The target was the flagellar biosynthesis regulator FlhF from Phyllobacteriaceae.

Target sequence: MLNFAYLDALEDDQSSARDSERQIYQKALDLINEAECGEASIGARSEAIHFNIRMWSFFMEDLARPDNACAAEFKAGFISVGIFVLKRLQAMRNDPKLDFTAVKEINETILAGLGRENENLS

Starting antibody Fv, numbered sequentially along each chain: VH: EVQLVESGGGVVQPGGSLRLSCAASGFTFSSSFMHWVRQAPGKGLEWVSVIYSGGFFIYYADSVKGRFSISRDDSKNSLYLQMNSLRTEDTALYYCAKSELSFSSADGVIYGGMDVWGQGTTVTVSS VL: QSVLTQPPSASGTPGQRVTISCSGSSSNIGSFGVNWYQQLPGTAPKLLIYSNNKRPSGVPDRFSGSKSGTSASLAISGLQSEDEADYYCAAEDSNLRVVFGGGTKLTVL

A model of the two together, with the target as the first chain:
């Protein structure tokens, strides 16, 4: 359902689009895990925050489009979660004491849900 | 026509309860974030509460937390505020308002602010 | 006592440019930006500026906003008598609550 511009060249079925979404969420989590590592580089936290903001903003903009086919109930709930995540990430830019715990949990829950949708497609 | 109409205001004694309603029309209520904002006579605006679309994220001002309860009924396009243990400092004109959802991948979240307001309903808490 | 600090009053003559300041913190304006509301006497507030400097449809371009760090400013150019109103800044904070400034009464002389 979600569509990234760099995936437009692939006229794949919905299974390929779901794999791409999973890859993006996995990248977001990988960056968080790298930022939480004891040997993390000085820019790792900022990179994780920035990527997660871009990812969530992109998904939210796609879901908010009038031609998006997702059920209205799902859109309303997902958008509320996304607003929470984006607000948390924006607060983290200015407060180094705030950690990734809430963002990480939400991303993991979404990633697990994408795995269940993949099983339904198979 | 986008419209919000508050009702349920009145005069109550301290310690009493009151339930405010806000009827919405002209927009997709179920996709909106809804707020209560109050204004005491001759004073400024004070935000009271918000309920997000979906109804799972609810926040209150510290001055009302534990005493007030916000809720929504999307099937009736209605927002509610249950006010318990009322105090004289709760005397105010109570507005309902909706905010827009707005996003930008360049700027992150864009907060649309409260773009539609009702005319308010008056609550007076006095002996 | 407002978390966001505004001057209690401002004034100008028709045609002037006036500014209204709003001072906050890194946990509100610094992280989430600012909105501005106009309240004409006896009416509900009206959204004037959102996301620091954006105007909703129907708001004239003589109203503008800016943000610098933890402070914000509303500017009104070409001041008109109908601009006489109360003006409020507002921001979200890191607890996801909304806070208003104390308001600025603008008088058009």
């Amino acid at each position: 359902m979600l569509n990234f511009a760099y995936l437009d060249a692939l006229e794949d079925d919905q299974s390929s689009a779901r794999d791409s979404e999973r890859q993006i969420y996995q990248k977001a989590l990988d960056l968080i895990n790298e930022a939480e590592c004891g040997e993390a580089s000085i820019g790792a936290r900022s990179e994780a925050i920035h990527f997660n903001i871009r990812m969530w903003s992109f998904f939210m903009e796609d879901l908010a489009r009038p031609d998006n086919a997702c059920a209205a109930e799902f859109k309303a709930g997902f958008i509320s979660v996304g607003i929470f995540v984006l607000k948390r990430l924006q607060a983290m830019r200015n407060d180094p004491k705030l950690d990734f715990t809430a963002v990480k949990e939400i991303n993991e829950t979404i990633l697990a849900g994408l795995g269940r949708e993949n099983e339904n497609l198979s | 026509e986008v419209q919000l109409v508050e009702s349920g205001g009145g005069v109550v004694q301290p310690g009493g309860s009151l339930r405010l309603s806000c009827a919405a029309s002209g927009f997709t209520f179920s996709s909106s974030f809804m707020h209560w904002v109050r204004q005491a006579p001759g004073k400024g605006l004070e935000w009271v509460s918000v309920i997000y679309s979906g109804g799972f994220f609810i926040y209150y001002a510290d001055s009302v937390k534990g005493r007030f309860s916000i809720s929504r009924d999307d099937s009736k396009n209605s927002l509610y505020l249950q006010m318990n243990s009322l105090r004289t400092e709760d005397t105010a004109l109570y507005y309902c308002a909706k905010s827009e959802l707005s996003f930008s991948s360049a700027d992150g979240v864009i907060y649309g602010g409260m773009d539609v307001w009702g005319q308010g309903t008056t609550v007076t808490v006095s002996s | 006592q407002s978390v966001l600090t505004q001057p209690p009053s401002a004034s100008g003559t028709p045609g002037q440019r006036v500014t209204i300041s709003c001072s906050g913190s890194s946990s509100n304006i610094g992280s989430f930006g600012v909105n501005w509301y106009q309240q004409l006497p006896g009416t509900a507030p009206k959204l004037l500026i959102y996301s620091n400097n954006k105007r909703p449809s129907g708001v004239p371009d003589r109203f503008s906003g800016s943000k610098s760090g933890t402070s914000a400013s509303l500017a009104i150019s070409g001041l008109q008598s109908e601009d006489e109103a109360d003006y409020y800044c507002a921001a979200e904070d890191s607890n996801l609550r909304v806070v208003f400034g104390g308001g600025t009464k603008l008088t058009v002389l």

All structures and binding changes described here were computed from predicted interfaces, not measured.

## Round 1: heavy Y52S and light G30L

Relative to the starting design, the first reference, heavy Y52S with light G30L was predicted to strongly disfavor complex formation. Heavy Y52 had rested against target S80 and hydrogen-bonded to target K87, while the light G30 backbone had bonded to target N94. Serine probably lacked the reach to replace tyrosine, but the variant could not be placed reliably, and neither substitution could be blamed alone. Both were dropped.

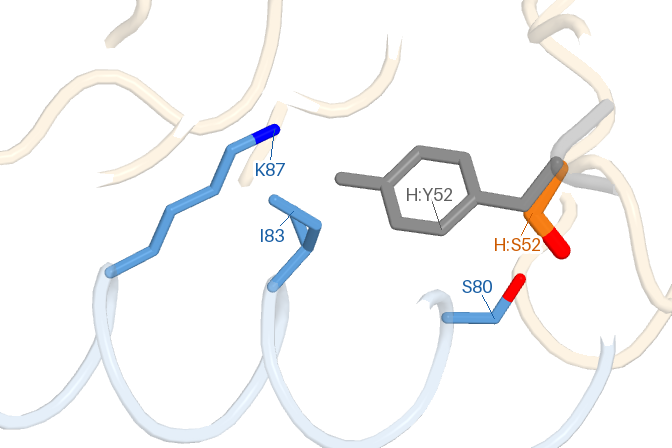
Heavy Y52S laid onto the reference pose, with the old side chain gray, the new one orange and target S80, I83 and K87 blue. Here and below, any dashes link polar atoms that lie close in one sampled model; the text follows the consensus of the predictions, so the two can differ.

## Round 2: heavy F103I/V109S

Once the binder acquired heavy F103I/V109S, the modelled complex was more stable. In CDR-H3, heavy F103 had touched target M60, E61 and I83. Isoleucine kept target M60 and I83 and traded E61 for S57 and L86. Heavy V109 had leaned on target L86, whereas serine found no lasting partner. The branched isoleucine may have suited this largely nonpolar patch better than a flat ring, although it was not tested alone. The variant became the reference.

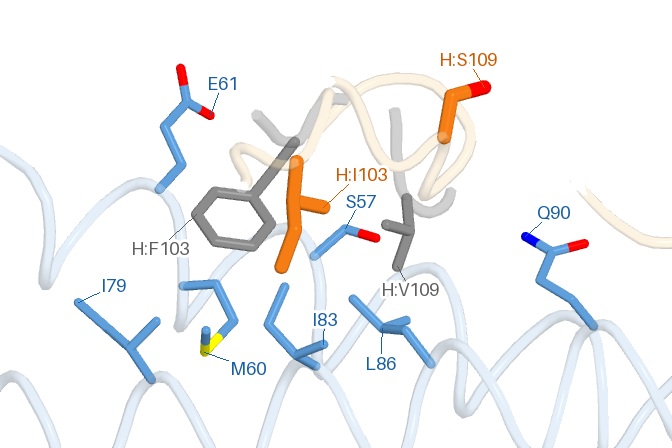
Heavy F103I/V109S with target S57, M60, E61, I83 and L86.

## Round 3: heavy L101Y and light E92D

When heavy L101Y and light E92D went in, the reference was outperformed in predicted binding. Heavy L101 in CDR-H3 had contacted target I83. Tyrosine kept that contact and also lay against target K87, hydrogen-bonding to it. In CDR-L3, the shorter light D92 preserved the salt bridge to target K87 but gave up glutamate's packing there. The heavy D107 backbone also gained a hydrogen bond to target Q90.

Lysine has a greasy stem and a charged tip, so a tyrosine and a carboxylate plausibly served it well together. Both substitutions were carried forward.

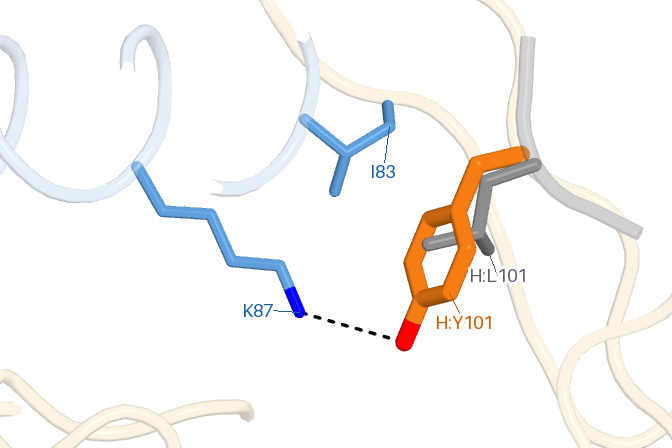
Heavy L101Y with target I83 and K87.

## Round 4: light L96T

With light L96T, the predicted association seemed to hold. This CDR-L3 leucine had sat against target F84 and K87, and the smaller, more polar threonine made no persistent contact. The lost packing apparently contributed little. The reference kept its leucine.

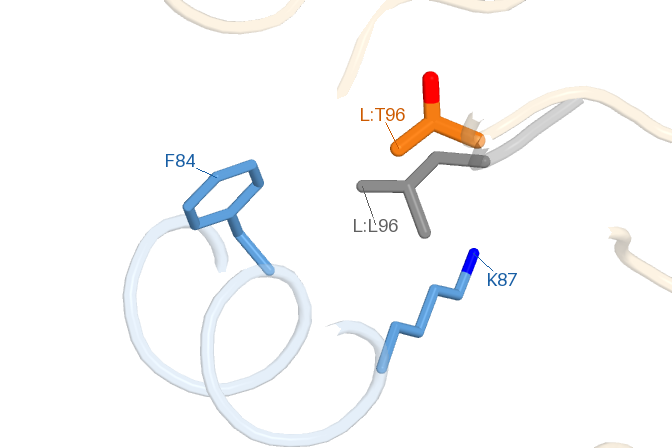
Light L96T with target F84 and K87.

## Round 5: heavy Y52R and light F32Y

With heavy Y52R and light F32Y, computed binding came out far weaker than for the reference. Heavy Y52 in CDR-H2 had by now nestled against target S80, I83 and F84 while bonding to K87, and light F32 had covered target K87 and A91. No dependable pose emerged. Arginine may have put an unwelcome positive charge near the target lysine, though the added hydroxyl on the light chain could also have mattered. The reference stood.

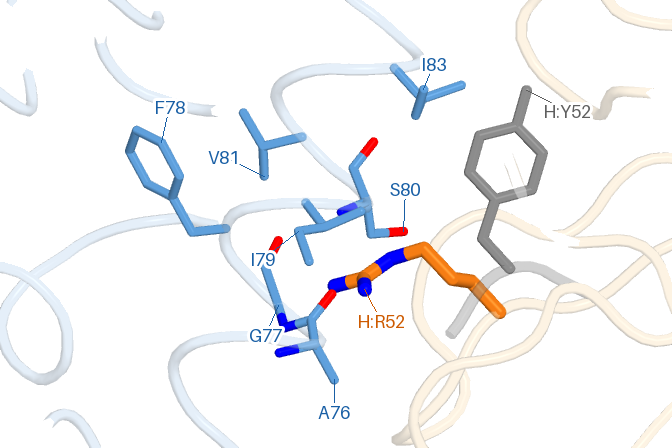
Heavy Y52R laid onto the reference pose, with target A76, G77, S80 and I83.

## Round 6: heavy F33S/Y52N

Compared with the reference, heavy F33S/Y52N was predicted to make complex formation much less favorable. Both aromatic rings had contacted target I83, and heavy Y52 had also reached target S80, F84 and K87. The variant had no trustworthy placement, but small polar side chains would probably have left this hydrophobic helix face poorly covered. Neither was kept.

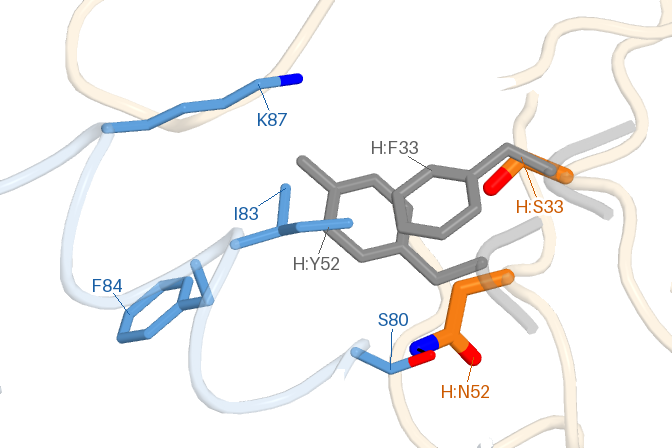
Heavy F33S/Y52N with target S80, I83, F84 and K87.

## Round 7: heavy Y52W/Y101L

After the binder took on heavy Y52W/Y101L, the modelled complex was far less stable. The antibody adopted a different pose, with heavy W52 on target V81 and heavy L101 on target S80. The contacts that both tyrosines had made with target I83 and K87, hydrogen bonds included, were gone. An aromatic ring alone may not have sufficed at heavy position 52, though the accompanying reversion clouded that inference. The reference was retained.

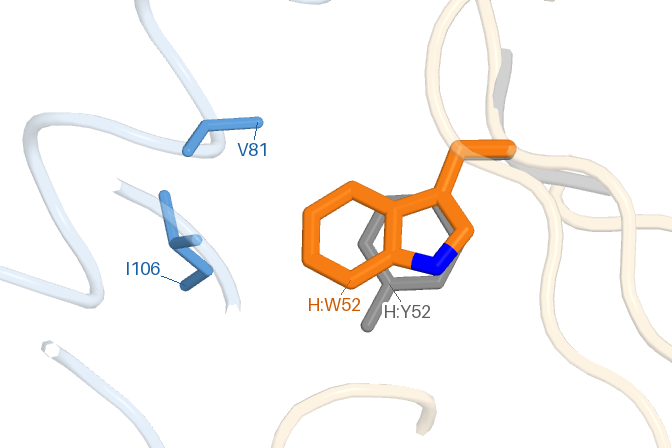
Heavy Y52W with target V81 and I106, the old binder laid onto the new pose.

## Round 8: heavy S30L

With heavy S30L in place, the reference was surpassed in predicted binding. This CDR-H1 serine had only grazed target A76, whereas leucine settled against target A72, E73 and A76. Small alanines leave room on a helix surface, and leucine probably filled it, extending the nonpolar contact. As a lone substitution, it could be credited with the gain, and it joined the reference.

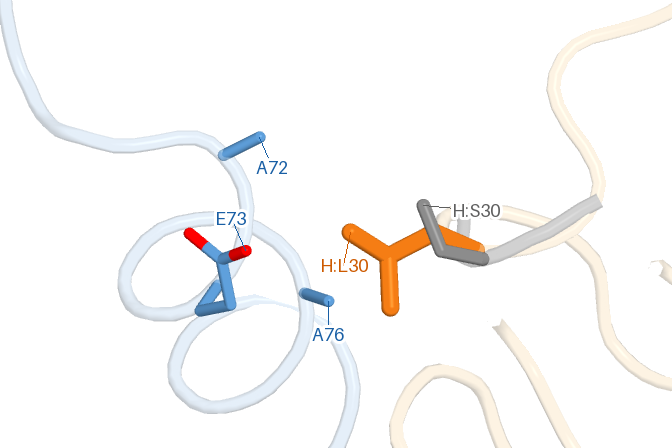
Heavy S30L with target A72, E73 and A76.

## Round 9: heavy F33I/S105R

With heavy F33I/S105R, the modelled association seemed to deteriorate. Heavy R105 replaced serine's hydrogen bond to target E61 with packing and a salt bridge. However, heavy I33 scarcely reached target I83, where phenylalanine had covered both I79 and I83. Heavy I103 also left target I83, and hydrogen bonds from heavy S53 to target A76 and from light G30 to target N94 disappeared. The new charge pair apparently could not offset these scattered losses, and both substitutions were discarded.

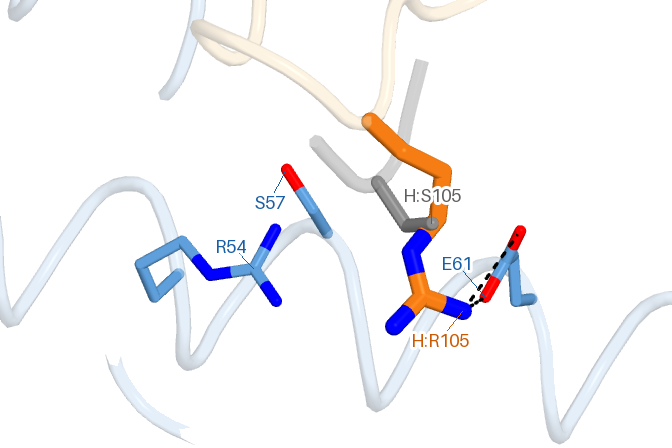
Heavy S105R with target R54, S57 and E61.

## Round 10: heavy F33I/F56L

With heavy F33I/F56L, predicted binding came out weaker than for the reference. Heavy L56 kept phenylalanine's contacts with target G77 and S80, but heavy I33 again lost target I79 and only brushed I83. Heavy Y101 and I110 picked up target I79 and I83, respectively. Meanwhile, heavy Y52 lost target F84, and hydrogen bonds from heavy S53 to target S80 and from heavy Y101 to target K87 broke.

Shared by two setbacks, heavy F33I was the likelier cause, though it was never isolated. The reference stayed.

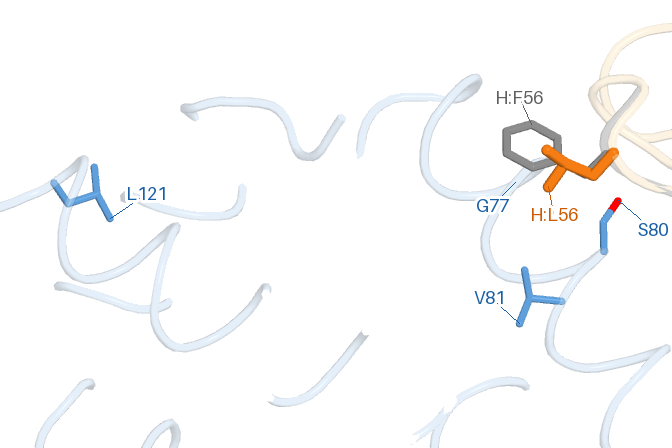
Heavy F56L with target G77, S80 and V81.

## Round 11: heavy S53D and light S26T

Relative to the reference, heavy S53D with light S26T was predicted to sharply disfavor complex formation. Heavy S53 had fitted against target A76, hydrogen-bonding to its backbone and to target S80, while light S26 had hardly met target N94. No reliable pose was found. The likelier problem was aspartate, which is charged and cannot donate a hydrogen bond as serine's hydroxyl does. Neither substitution advanced.

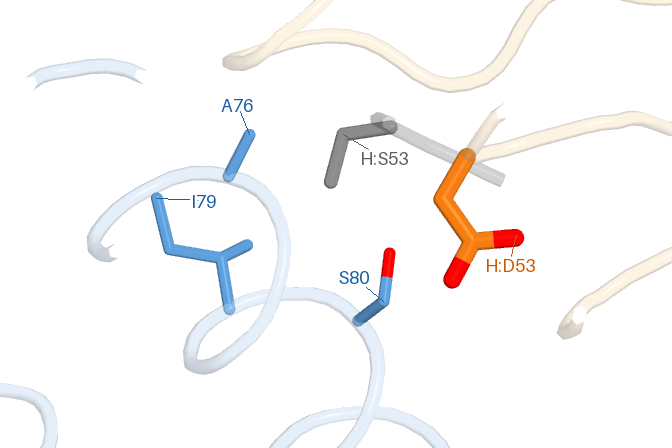
Heavy S53D laid onto the reference pose, with target A76, I79 and S80.

## Round 12: heavy L30S/Y101L

When the binder acquired heavy L30S/Y101L, the computed complex was less stable. Heavy S30 lost target A72 and E73 and merely skimmed A76, while heavy L101 kept target I83 but released K87. Heavy F33 also lost target I79, and heavy F56 lost target G77 and S80. This double reversion agreed with the earlier gains without separating their contributions. The reference was unchanged.

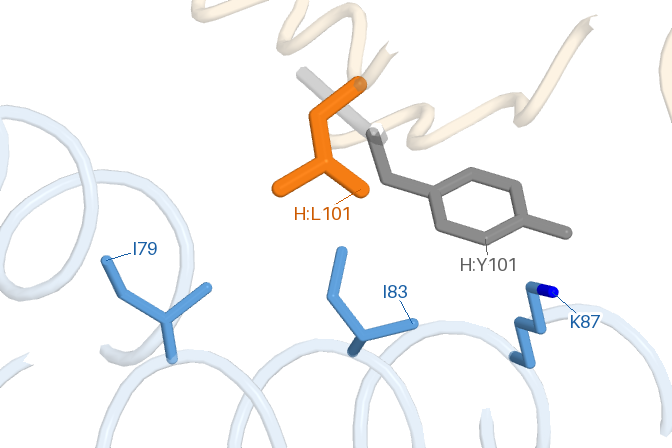
Heavy Y101L with target I79, I83 and K87.

## Round 13: heavy G108L

When heavy G108L was introduced, the reference was roughly matched in predicted binding. Glycine's backbone hydrogen bond to target Q90 gave way to leucine contacts with target I53 and R54. Heavy S105 gained packing against target S57 and F58, but heavy Y52 lost its bond to target K87. Gains and losses may have cancelled, and the reference kept glycine.

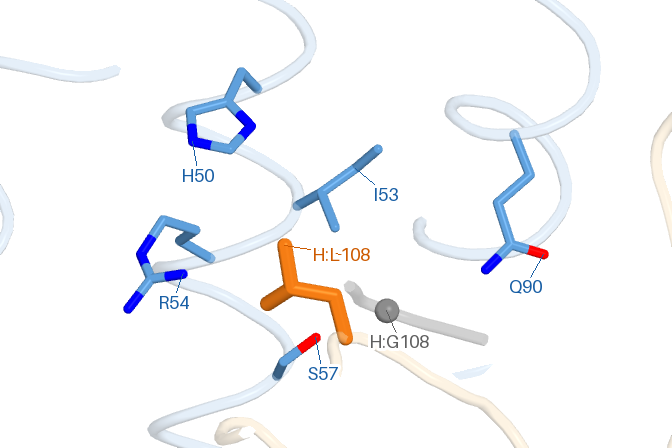
Heavy G108L with target I53, R54, S57 and Q90.

## Round 14: heavy S53R/S104M

With heavy S53R/S104M, the predicted association seemed to deteriorate severely. Heavy S104 had made only glancing contact with target S57, whereas heavy S53 had bonded to target A76 and S80. Without a credible pose the cause remained uncertain, but arginine was probably too bulky for the close-fitting site of heavy S53. The pair was rejected.

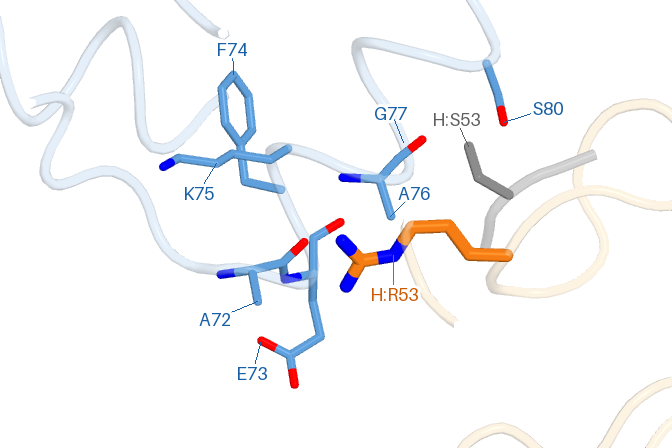
Heavy S53R laid onto the reference pose, with target E73, A76, G77 and S80.

## The resulting design

The best design came from round 8 and carried heavy S30L/L101Y/F103I/V109S and light E92D. It was predicted to bind far better than the start, with moderate confidence in its modelled interface.

Final sequences: VH: EVQLVESGGGVVQPGGSLRLSCAASGFTFLSSFMHWVRQAPGKGLEWVSVIYSGGFFIYYADSVKGRFSISRDDSKNSLYLQMNSLRTEDTALYYCAKSEYSISSADGSIYGGMDVWGQGTTVTVSS VL: QSVLTQPPSASGTPGQRVTISCSGSSSNIGSFGVNWYQQLPGTAPKLLIYSNNKRPSGVPDRFSGSKSGTSASLAISGLQSEDEADYYCAADDSNLRVVFGGGTKLTVL

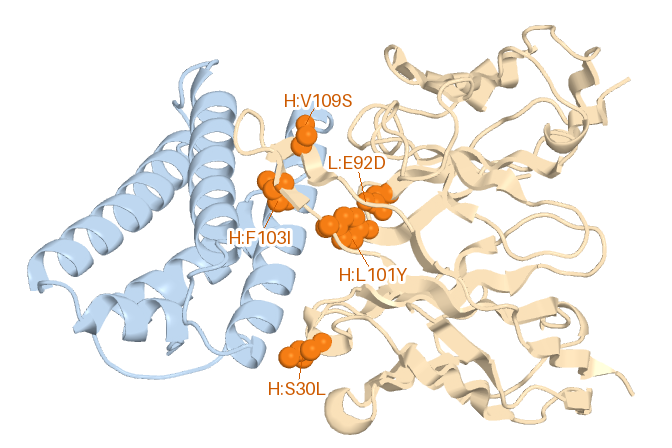
The whole final complex, with the target pale blue, the binder pale orange and side chains that differ from the start as orange spheres.

The predictions favored close coverage of the helical target surface from A72 to N94. That meant leucine at heavy 30 over the target's alanines, and aromatic heavy F33, Y52 and F57 along target I79 to F84. Target K87 was best served by hydrogen-bonding tyrosines at heavy 52 and 101, a carboxylate at light 92 and the ring of light F32. Heavy 53 appeared to need a small hydrogen-bond donor, and branched, nonpolar heavy I103, introduced together with heavy S109, suited target M60 and L86.

Light L96T and heavy G108L were tolerated without benefit. The predictions argued against replacing heavy Y52, shrinking heavy F33 or placing a larger, charged residue at heavy 53, although each of these warnings came from paired substitutions. They also gave no reward for new contacts gained at the expense of the hydrogen bonds to target A76, S80 and K87.